Q: The target is a DUF1257 domain-containing protein from Nostocales.

Target sequence: MSHFSKIAVKFKDQSCLVEALQRLGFYPQVHEQPVNLYGWRGDKREEVAHIVVPRNQISRVSNDLGFWFNGTDYECLISDYDRHNGQALSGFGLGTQFILKLQLHYINLYLPKIASQIGGEVVETTTIGSFTTVRVSLPTQTIRR

Starting minibinder sequence: LKNLKGGSVIETLEVAGKPVKIRVSDENGKIYISFDYYQTRVPVDDFLIELLKFAQENNRTEYVIRYKPVLEE

Computed backbone of the complex, before any changes:
Amino acid sequence: MSHFSKIAVKFKDQSCLVEALQRLGFYPQVHEQPVNLYGWRGDKREEVAHIVVPRNQISRVSNDLGFWFNGTDYECLISDYDRHNGQALSGFGLGTQFILKLQLHYINLYLPKIASQIGGEVVETTTIGSFTTVRVSLPTQTIRR
Amino acid sequence: LKNLKGGSVIETLEVAGKPVKIRVSDENGKIYISFDYYQTRVPVDDFLIELLKFAQENNRTEYVIRYKPVLEE
């Protein structure tokens, strides 16, 4: 039996989250009203989400991957098997590696966005192994008043 | 950030009402802001915003942000 589990990492920016998923090779569906997720047998589950990666993009033994908007942020709903059994079940790196890769892509998309909003820029991004180094240029803080 | 002189310090950011620790280090004259933890139940967005505010408040025009995302229960 494959249940959904909630991942601790949360996201707020829909466009960055969708783009991060796309960079991982998925084609997420975005719904204004939440839709039920489907289990690996094609069965409708009680869990709902606003952003859905249908299971046929993941593996034949995967549940849908969902991101549910709780009013403040998106929470990730992932099958217990995909989260805990990773490569053996998904074939797409779901589980721990998926969460790390998703967060990496999200940060790489979000950080330049917010840096640019304050007049800065990301000047270099390098990933070697499990480390990502981002060099950010920021303007000197303006004195208040 | 005061003068680190090639050392490092742990700073605490308040993110969505929760304390989140970062490491600030001086490596070869560059200031690095590092974190390898994000199981704080805070949105990544809020954390990154507070991180950039911290960097800007320390009156530096350039930072190197280094991170290793880690999943913990």

A: All structures and outcomes here are computed predictions, with no binding measurements behind them.

Q: What does the binder swap Thr40→Lys do in the first trial?

A: It is superior to the start by the score and becomes the baseline, the design that further swaps build on. In this binder loop, threonine has no steady target contact, while lysine just grazes target Ala8. Binder Val64 also loses its packing on target Arg135. These small changes do not explain the gain.

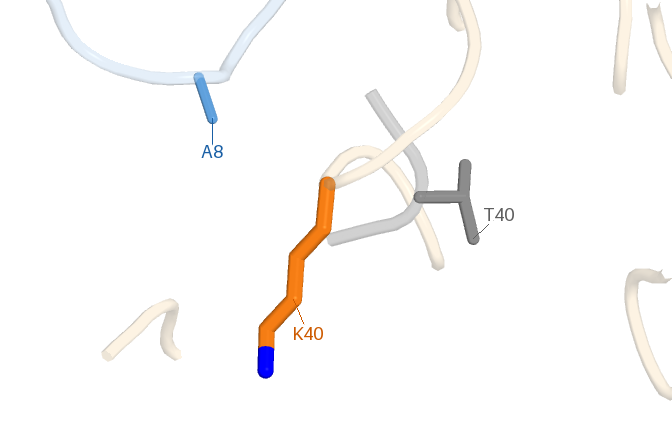
Thr40→Lys beside target Ala8, with the old side chain gray, the new one orange and the target blue. Each close-up shows one of several predicted models, with close polar atoms joined by dashes; the text counts only contacts that most of the models share.

Q: What about Leu52→Phe, in the binder's helix?

A: By the score it is inferior, so leucine stays. Leucine rests against Leu111, Ile114 and Ala115 on a target helix. Phenylalanine keeps those neighbors and adds target Ile118, Val136 and Leu138. Touching more residues need not mean fitting better, and the rigid ring may be too bulky for this hydrophobic patch.

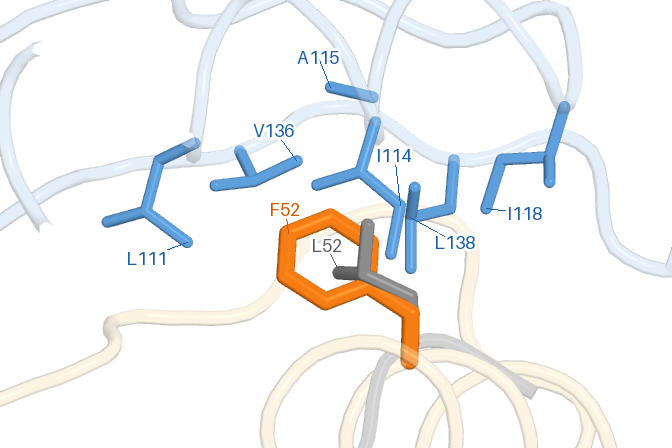
Leu52→Phe among target Leu111, Ile114, Ala115, Ile118, Val136 and Leu138.

Q: How does Pro69→Ile fare in the binder's fourth strand?

A: It is superior by the score and joins the baseline. Proline contacts target Leu100, whereas isoleucine lies against Gln103 and Leu104 on the same helix. Its branched, nonpolar side chain probably suits both the strand and this surface. Elsewhere, binder Lys30 no longer sits near the like charge of target Arg135, though binder Tyr37 loses contact with target Gln103 and Ile107.

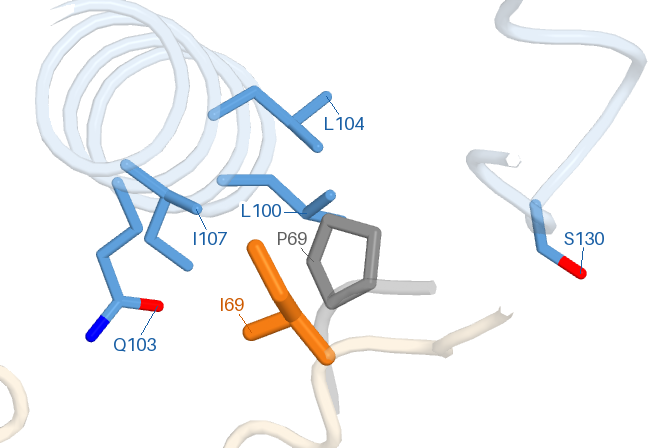
Pro69→Ile with target Leu100, Gln103, Leu104 and Ile107.

Q: And Asn59→Leu, in a binder loop?

A: The score is about level, and asparagine stays. It touches target Thr140 and Gln141 and hydrogen-bonds to the latter's backbone, while leucine only brushes target Leu138. Other contacts rearrange, and a new hydrogen bond from binder Gln56 to the backbone of target Ile118 may help offset the losses.

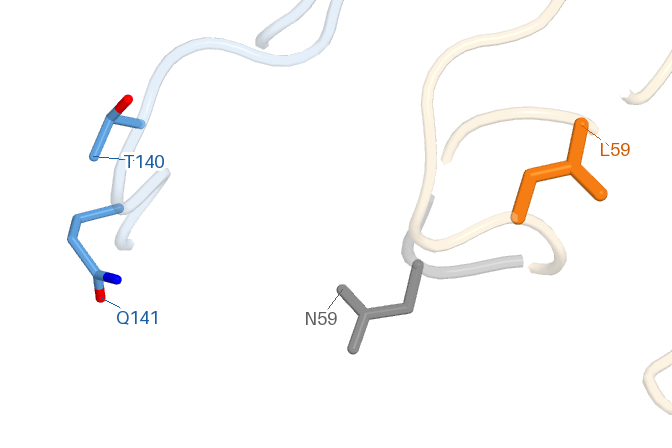
Asn59→Leu near target Thr140 and Gln141.

Q: What happens with Leu52→Lys in the binder's helix?

A: This swap is far inferior by the score and is dropped. The binder shifts, and lysine leaves target Leu111, Ile114 and Ala115 to lie against Ile118, Gly119 and Leu138, hydrogen-bonding to the Ile118 backbone. The likely cause is the cost of burying a charge in a hydrophobic patch.

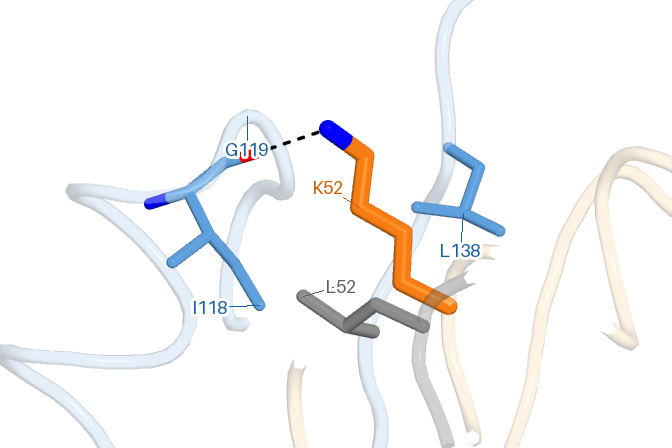
Leu52→Lys with target Ile118, Gly119 and Leu138, the old binder overlaid on the new pose.

Q: What comes of Glu73→Lys at the binder's C-terminus?

A: The score is essentially unchanged, and the baseline stands. Neither side chain holds a steady target contact in this comparison, which may be why reversing the charge matters so little.

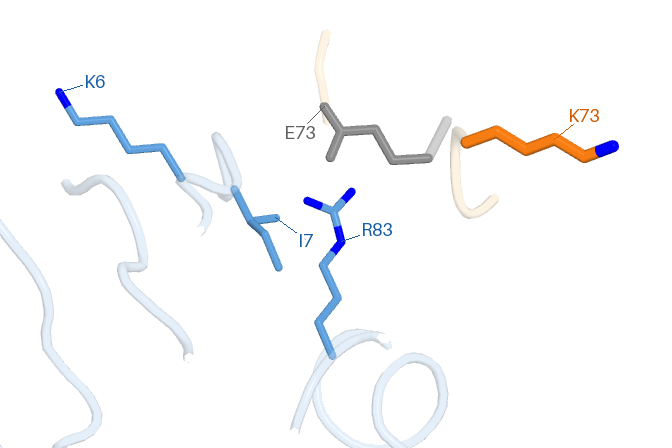
Glu73→Lys with target Lys6, Ile7 and Arg83.

Q: And the binder loop swap Arg60→Lys?

A: It roughly ties by the score, so arginine remains. Both residues are positively charged and only skim target Leu138 and Thr140, leaving the interface much as it was.

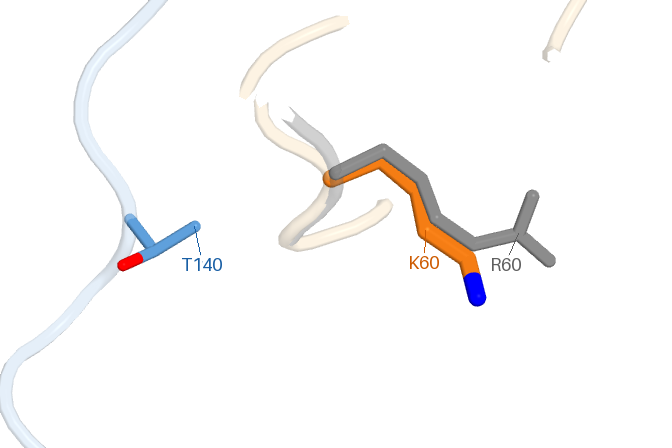
Arg60→Lys beside target Thr140.

Q: How does Gln39→Pro turn out, in another binder loop?

A: It is superior by the score and is carried forward with Lys40 and Ile69. Glutamine hydrogen-bonds to target Gln103, while proline nestles against both Gln103 and target Val9. A compact ring that also stiffens the loop seems worth more here than the hydrogen bond.

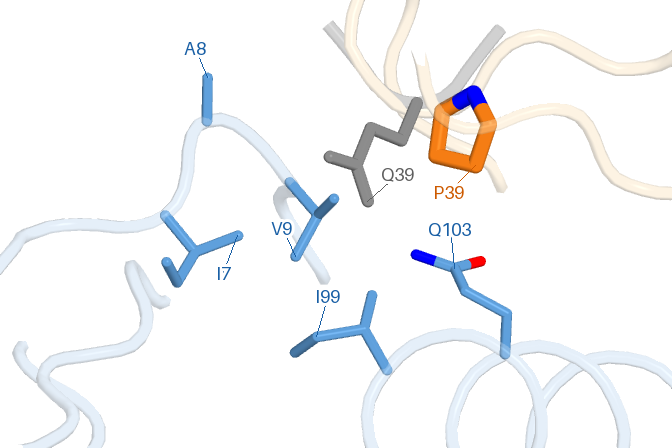
Gln39→Pro with target Ala8, Val9, Ile99 and Gln103.

Q: Next door on the binder, what does Lys40→Tyr do?

A: It comes out about even by the score, and lysine is kept. Lysine now rests on target Ala8, and tyrosine extends that contact to Val9 and Ile99. However, binder Pro39 loses its contact with target Val9, so the changes may cancel. A positive charge appears unnecessary here.

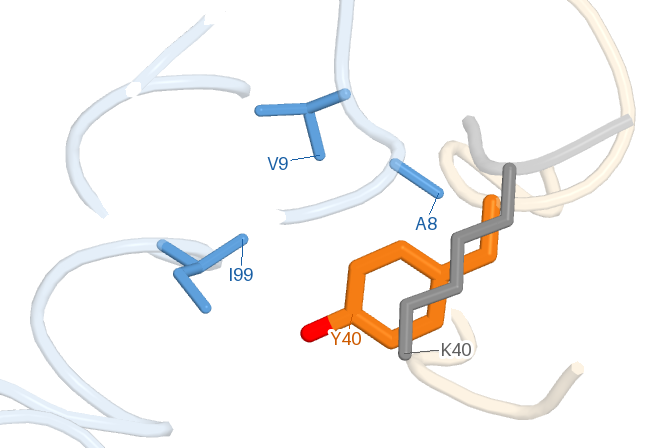
Lys40→Tyr with target Ala8, Val9 and Ile99.

Q: What about Thr61→Ser, just before the binder's fourth strand?

A: The score hardly moves, so threonine stays. Both residues form a backbone-to-backbone hydrogen bond with target Leu138, and serine's backbone adds a bond to target Ser137. Since these contacts use the main chain, threonine's extra methyl group probably matters little.

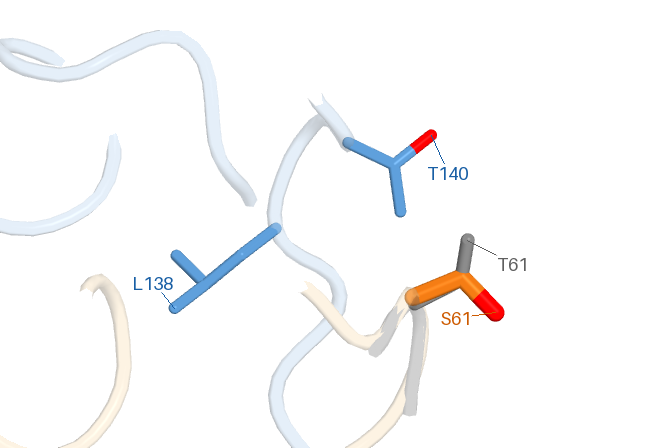
Thr61→Ser near target Leu138 and Thr140.

Q: And Tyr63→Phe, within that strand?

A: The two are comparable by the score, and the baseline holds. Phenylalanine preserves the backbone pairing with target Val136 and the contact with target Leu138, and adds packing against Val136. Tyrosine's hydroxyl looks dispensable.

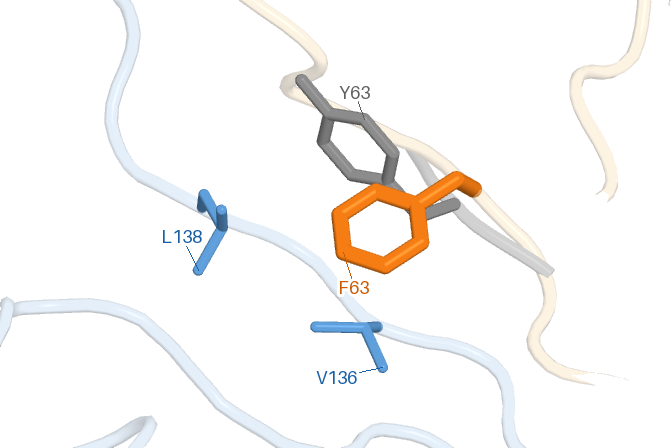
Tyr63→Phe with target Val136 and Leu138.

Q: Further along the strand, how does Tyr67→Arg do?

A: By the score it is far inferior, so tyrosine is retained. The backbone bond to target Thr132 survives, but the ring's packing against target Ile107 and Thr132 gives way to a hydrogen bond with target Gln103. Binder Pro39 also loses its contacts with target Val9 and Gln103. A flexible, charged side chain is apparently a poor substitute for the ring on this partly nonpolar surface.

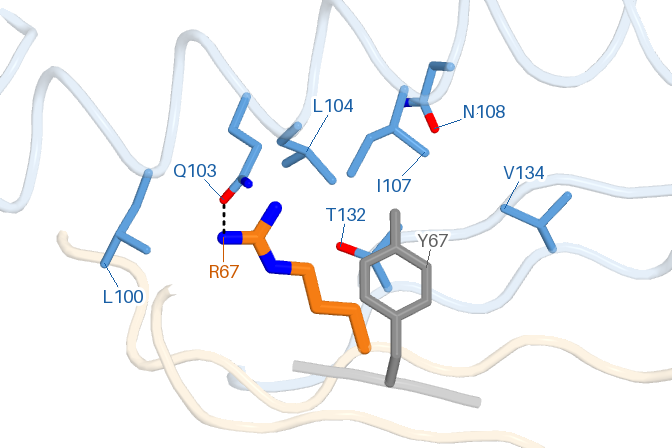
Tyr67→Arg among target Gln103, Leu104, Ile107, Asn108 and Thr132.

Q: What does the trial of binder Val64→Ile show?

A: There is no real difference by the score, and valine stays. Valine lightly touches target Thr133 and Val134, while the longer isoleucine reaches target Arg135. Both are branched residues that favor strands, which may make them interchangeable here.

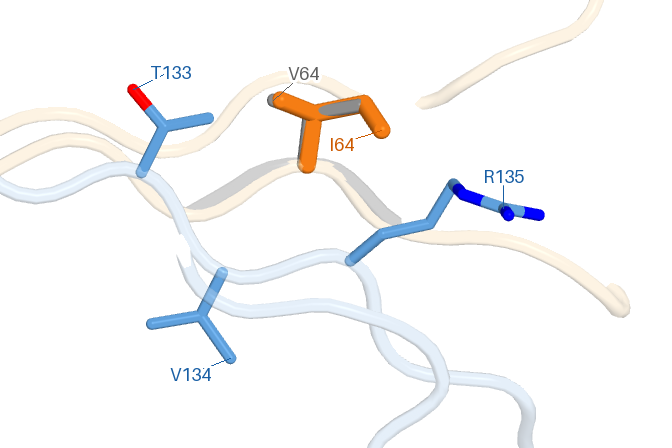
Val64→Ile with target Thr133, Val134 and Arg135.

Q: And Val44→His, at the start of the binder's helix?

A: It is inferior by the score and is not kept. Valine sits against target Tyr106 and Ile107. Histidine retains both, adds target Phe11, and hydrogen-bonds to target Gln103 and the Lys10 backbone. The contacts alone do not explain the decline, though a larger, more polar ring may be costly to bury.

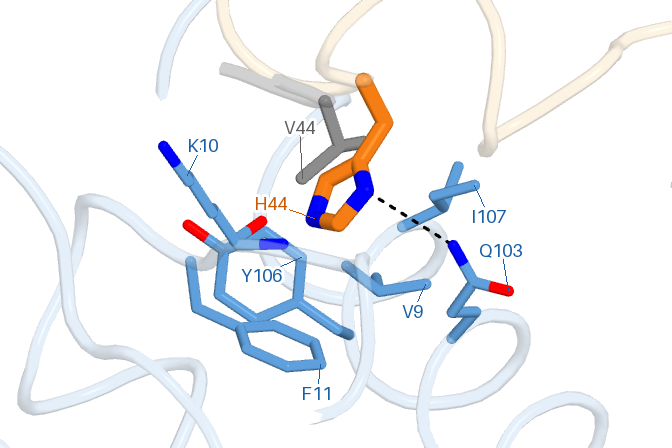
Val44→His among target Lys10, Phe11, Gln103, Tyr106 and Ile107.

Q: How does binder Ile69→Met compare with the baseline?

A: It is far inferior by the score, so isoleucine remains. Methionine keeps contact with target Leu100 and Gln103 but loses Leu104, and binder Pro39 parts from target Gln103. Proline at binder position 69 also lacks the Leu104 contact, suggesting that isoleucine's shape matters beyond being hydrophobic.

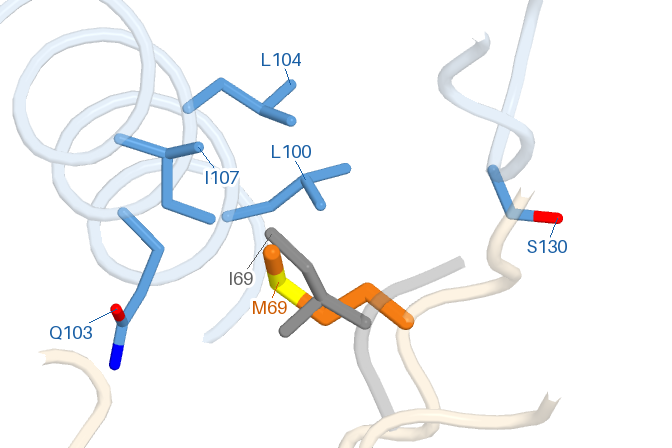
Ile69→Met with target Leu100, Gln103, Leu104 and Ile107.

Q: What follows from Ile65→Asp, in the middle of that binder strand?

A: The result is far inferior by the score and is discarded. Isoleucine pairs its backbone with target Val134. The variant cannot be placed reliably on the target, so its contacts are unknown. Aspartate is poorly suited to strands, and its charge may disrupt the pairing in these nonpolar surroundings.

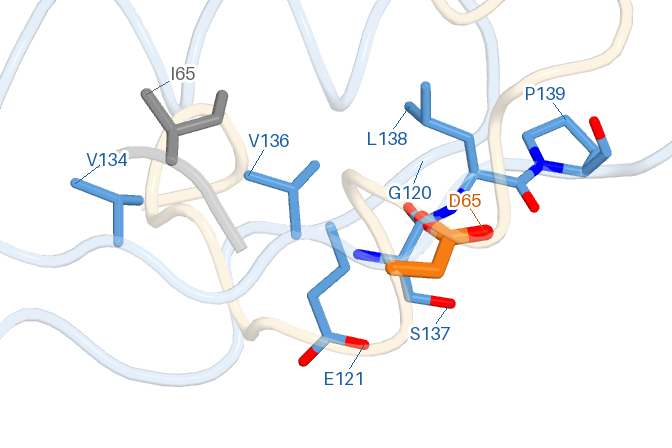
Ile65→Asp overlaid on the earlier design's pose, with target Val134, Val136 and Leu138.

Q: What about Asp46→Tyr in the binder's helix?

A: The score stays about the same, and aspartate is kept. Its salt bridge with target Lys12 is replaced by glancing contacts with target Lys12, Thr72 and Asp73. The bridge seems to contribute little, as is common for charge pairs exposed to water.

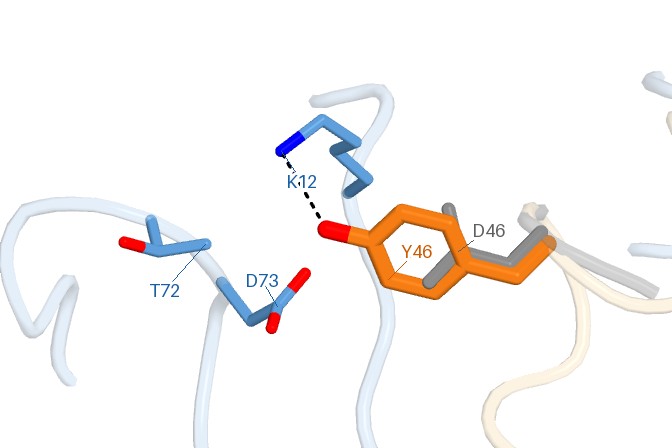
Asp46→Tyr near target Lys12, Thr72 and Asp73.

Q: And at the neighboring binder position, Asp45→Asn?

A: It is on a par by the score, leaving the baseline unchanged. Both residues touch target Lys12, Tyr106 and Tyr110 and hydrogen-bond to Tyr106 and the Lys12 backbone. Asparagine trades a bond to the backbone of target Asp13 for one to Tyr110, and binder Asp46 loses its salt bridge. Size and hydrogen bonding probably count for more than charge here.

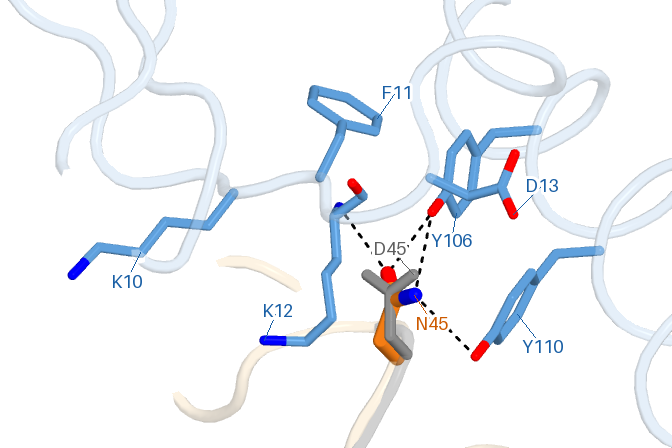
Asp45→Asn with target Lys12, Asp13, Tyr106 and Tyr110.

Q: What does binder Pro39→Asp do?

A: By the score it is far inferior, and proline stays. Proline's packing against target Val9 and Gln103 disappears, and aspartate finds no lasting partner. It offers neither proline's nonpolar contact nor glutamine's hydrogen bond, and it may also loosen the loop.

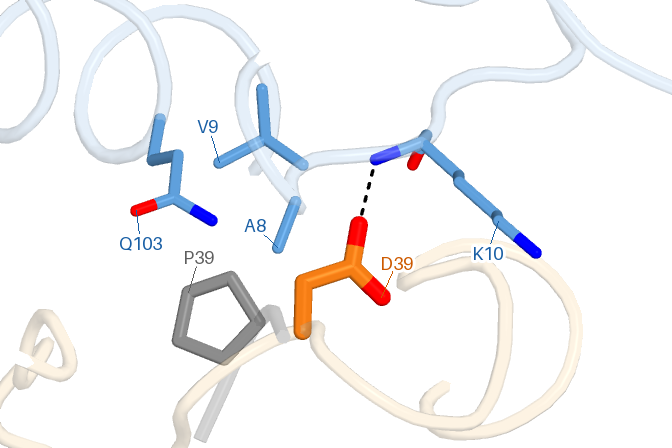
Pro39→Asp with target Ala8, Val9, Lys10 and Gln103.

Q: Which design is best overall?

A: The binder carrying Gln39→Pro, Thr40→Lys and Pro69→Ile. It is far superior to the start by the score, and its interface is predicted with confidence.

Final sequence: LKNLKGGSVIETLEVAGKPVKIRVSDENGKIYISFDYYPKRVPVDDFLIELLKFAQENNRTEYVIRYKIVLEE

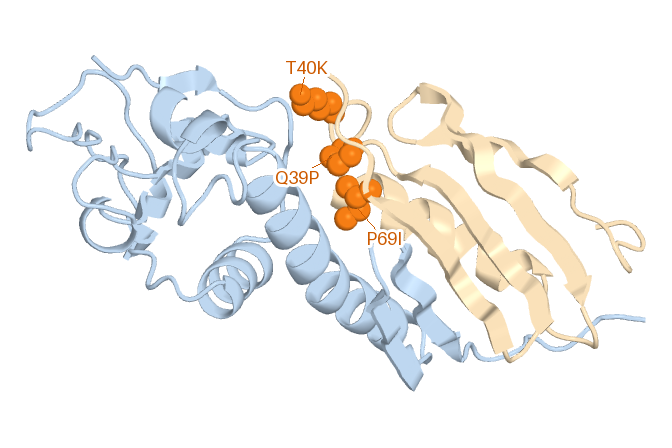
The final complex, with the target pale blue, the binder pale orange and the side chains that differ from the start as orange spheres.

Q: What does this target want from a binder?

A: The predictions favor backbone pairing flanked by well-fitted nonpolar side chains. Binder Thr61, Tyr63, Ile65 and Tyr67 pair with target Leu138, Val136, Val134 and Thr132, respectively. Along that binder strand, they favor isoleucine at 65, the tyrosine ring at 67 against target Ile107, and isoleucine at 69 reaching target Leu104.

In the binder's helix, they favor a small valine at 44, a short hydrogen-bonding aspartate or asparagine at 45, and leucine at 52 on the hydrophobic patch around target Leu111 and Ile114. The preceding binder loop does best with proline at 39 and either lysine or tyrosine at 40. Binder positions 46, 59, 60, 61, 63, 64 and 73 tolerate the swaps tried.

The predictions argue most strongly against placing charge at binder positions 39, 52, 65 and 67, or methionine at 69. They also disfavor the larger rings tried at 44 and 52, even though those touch more of the target.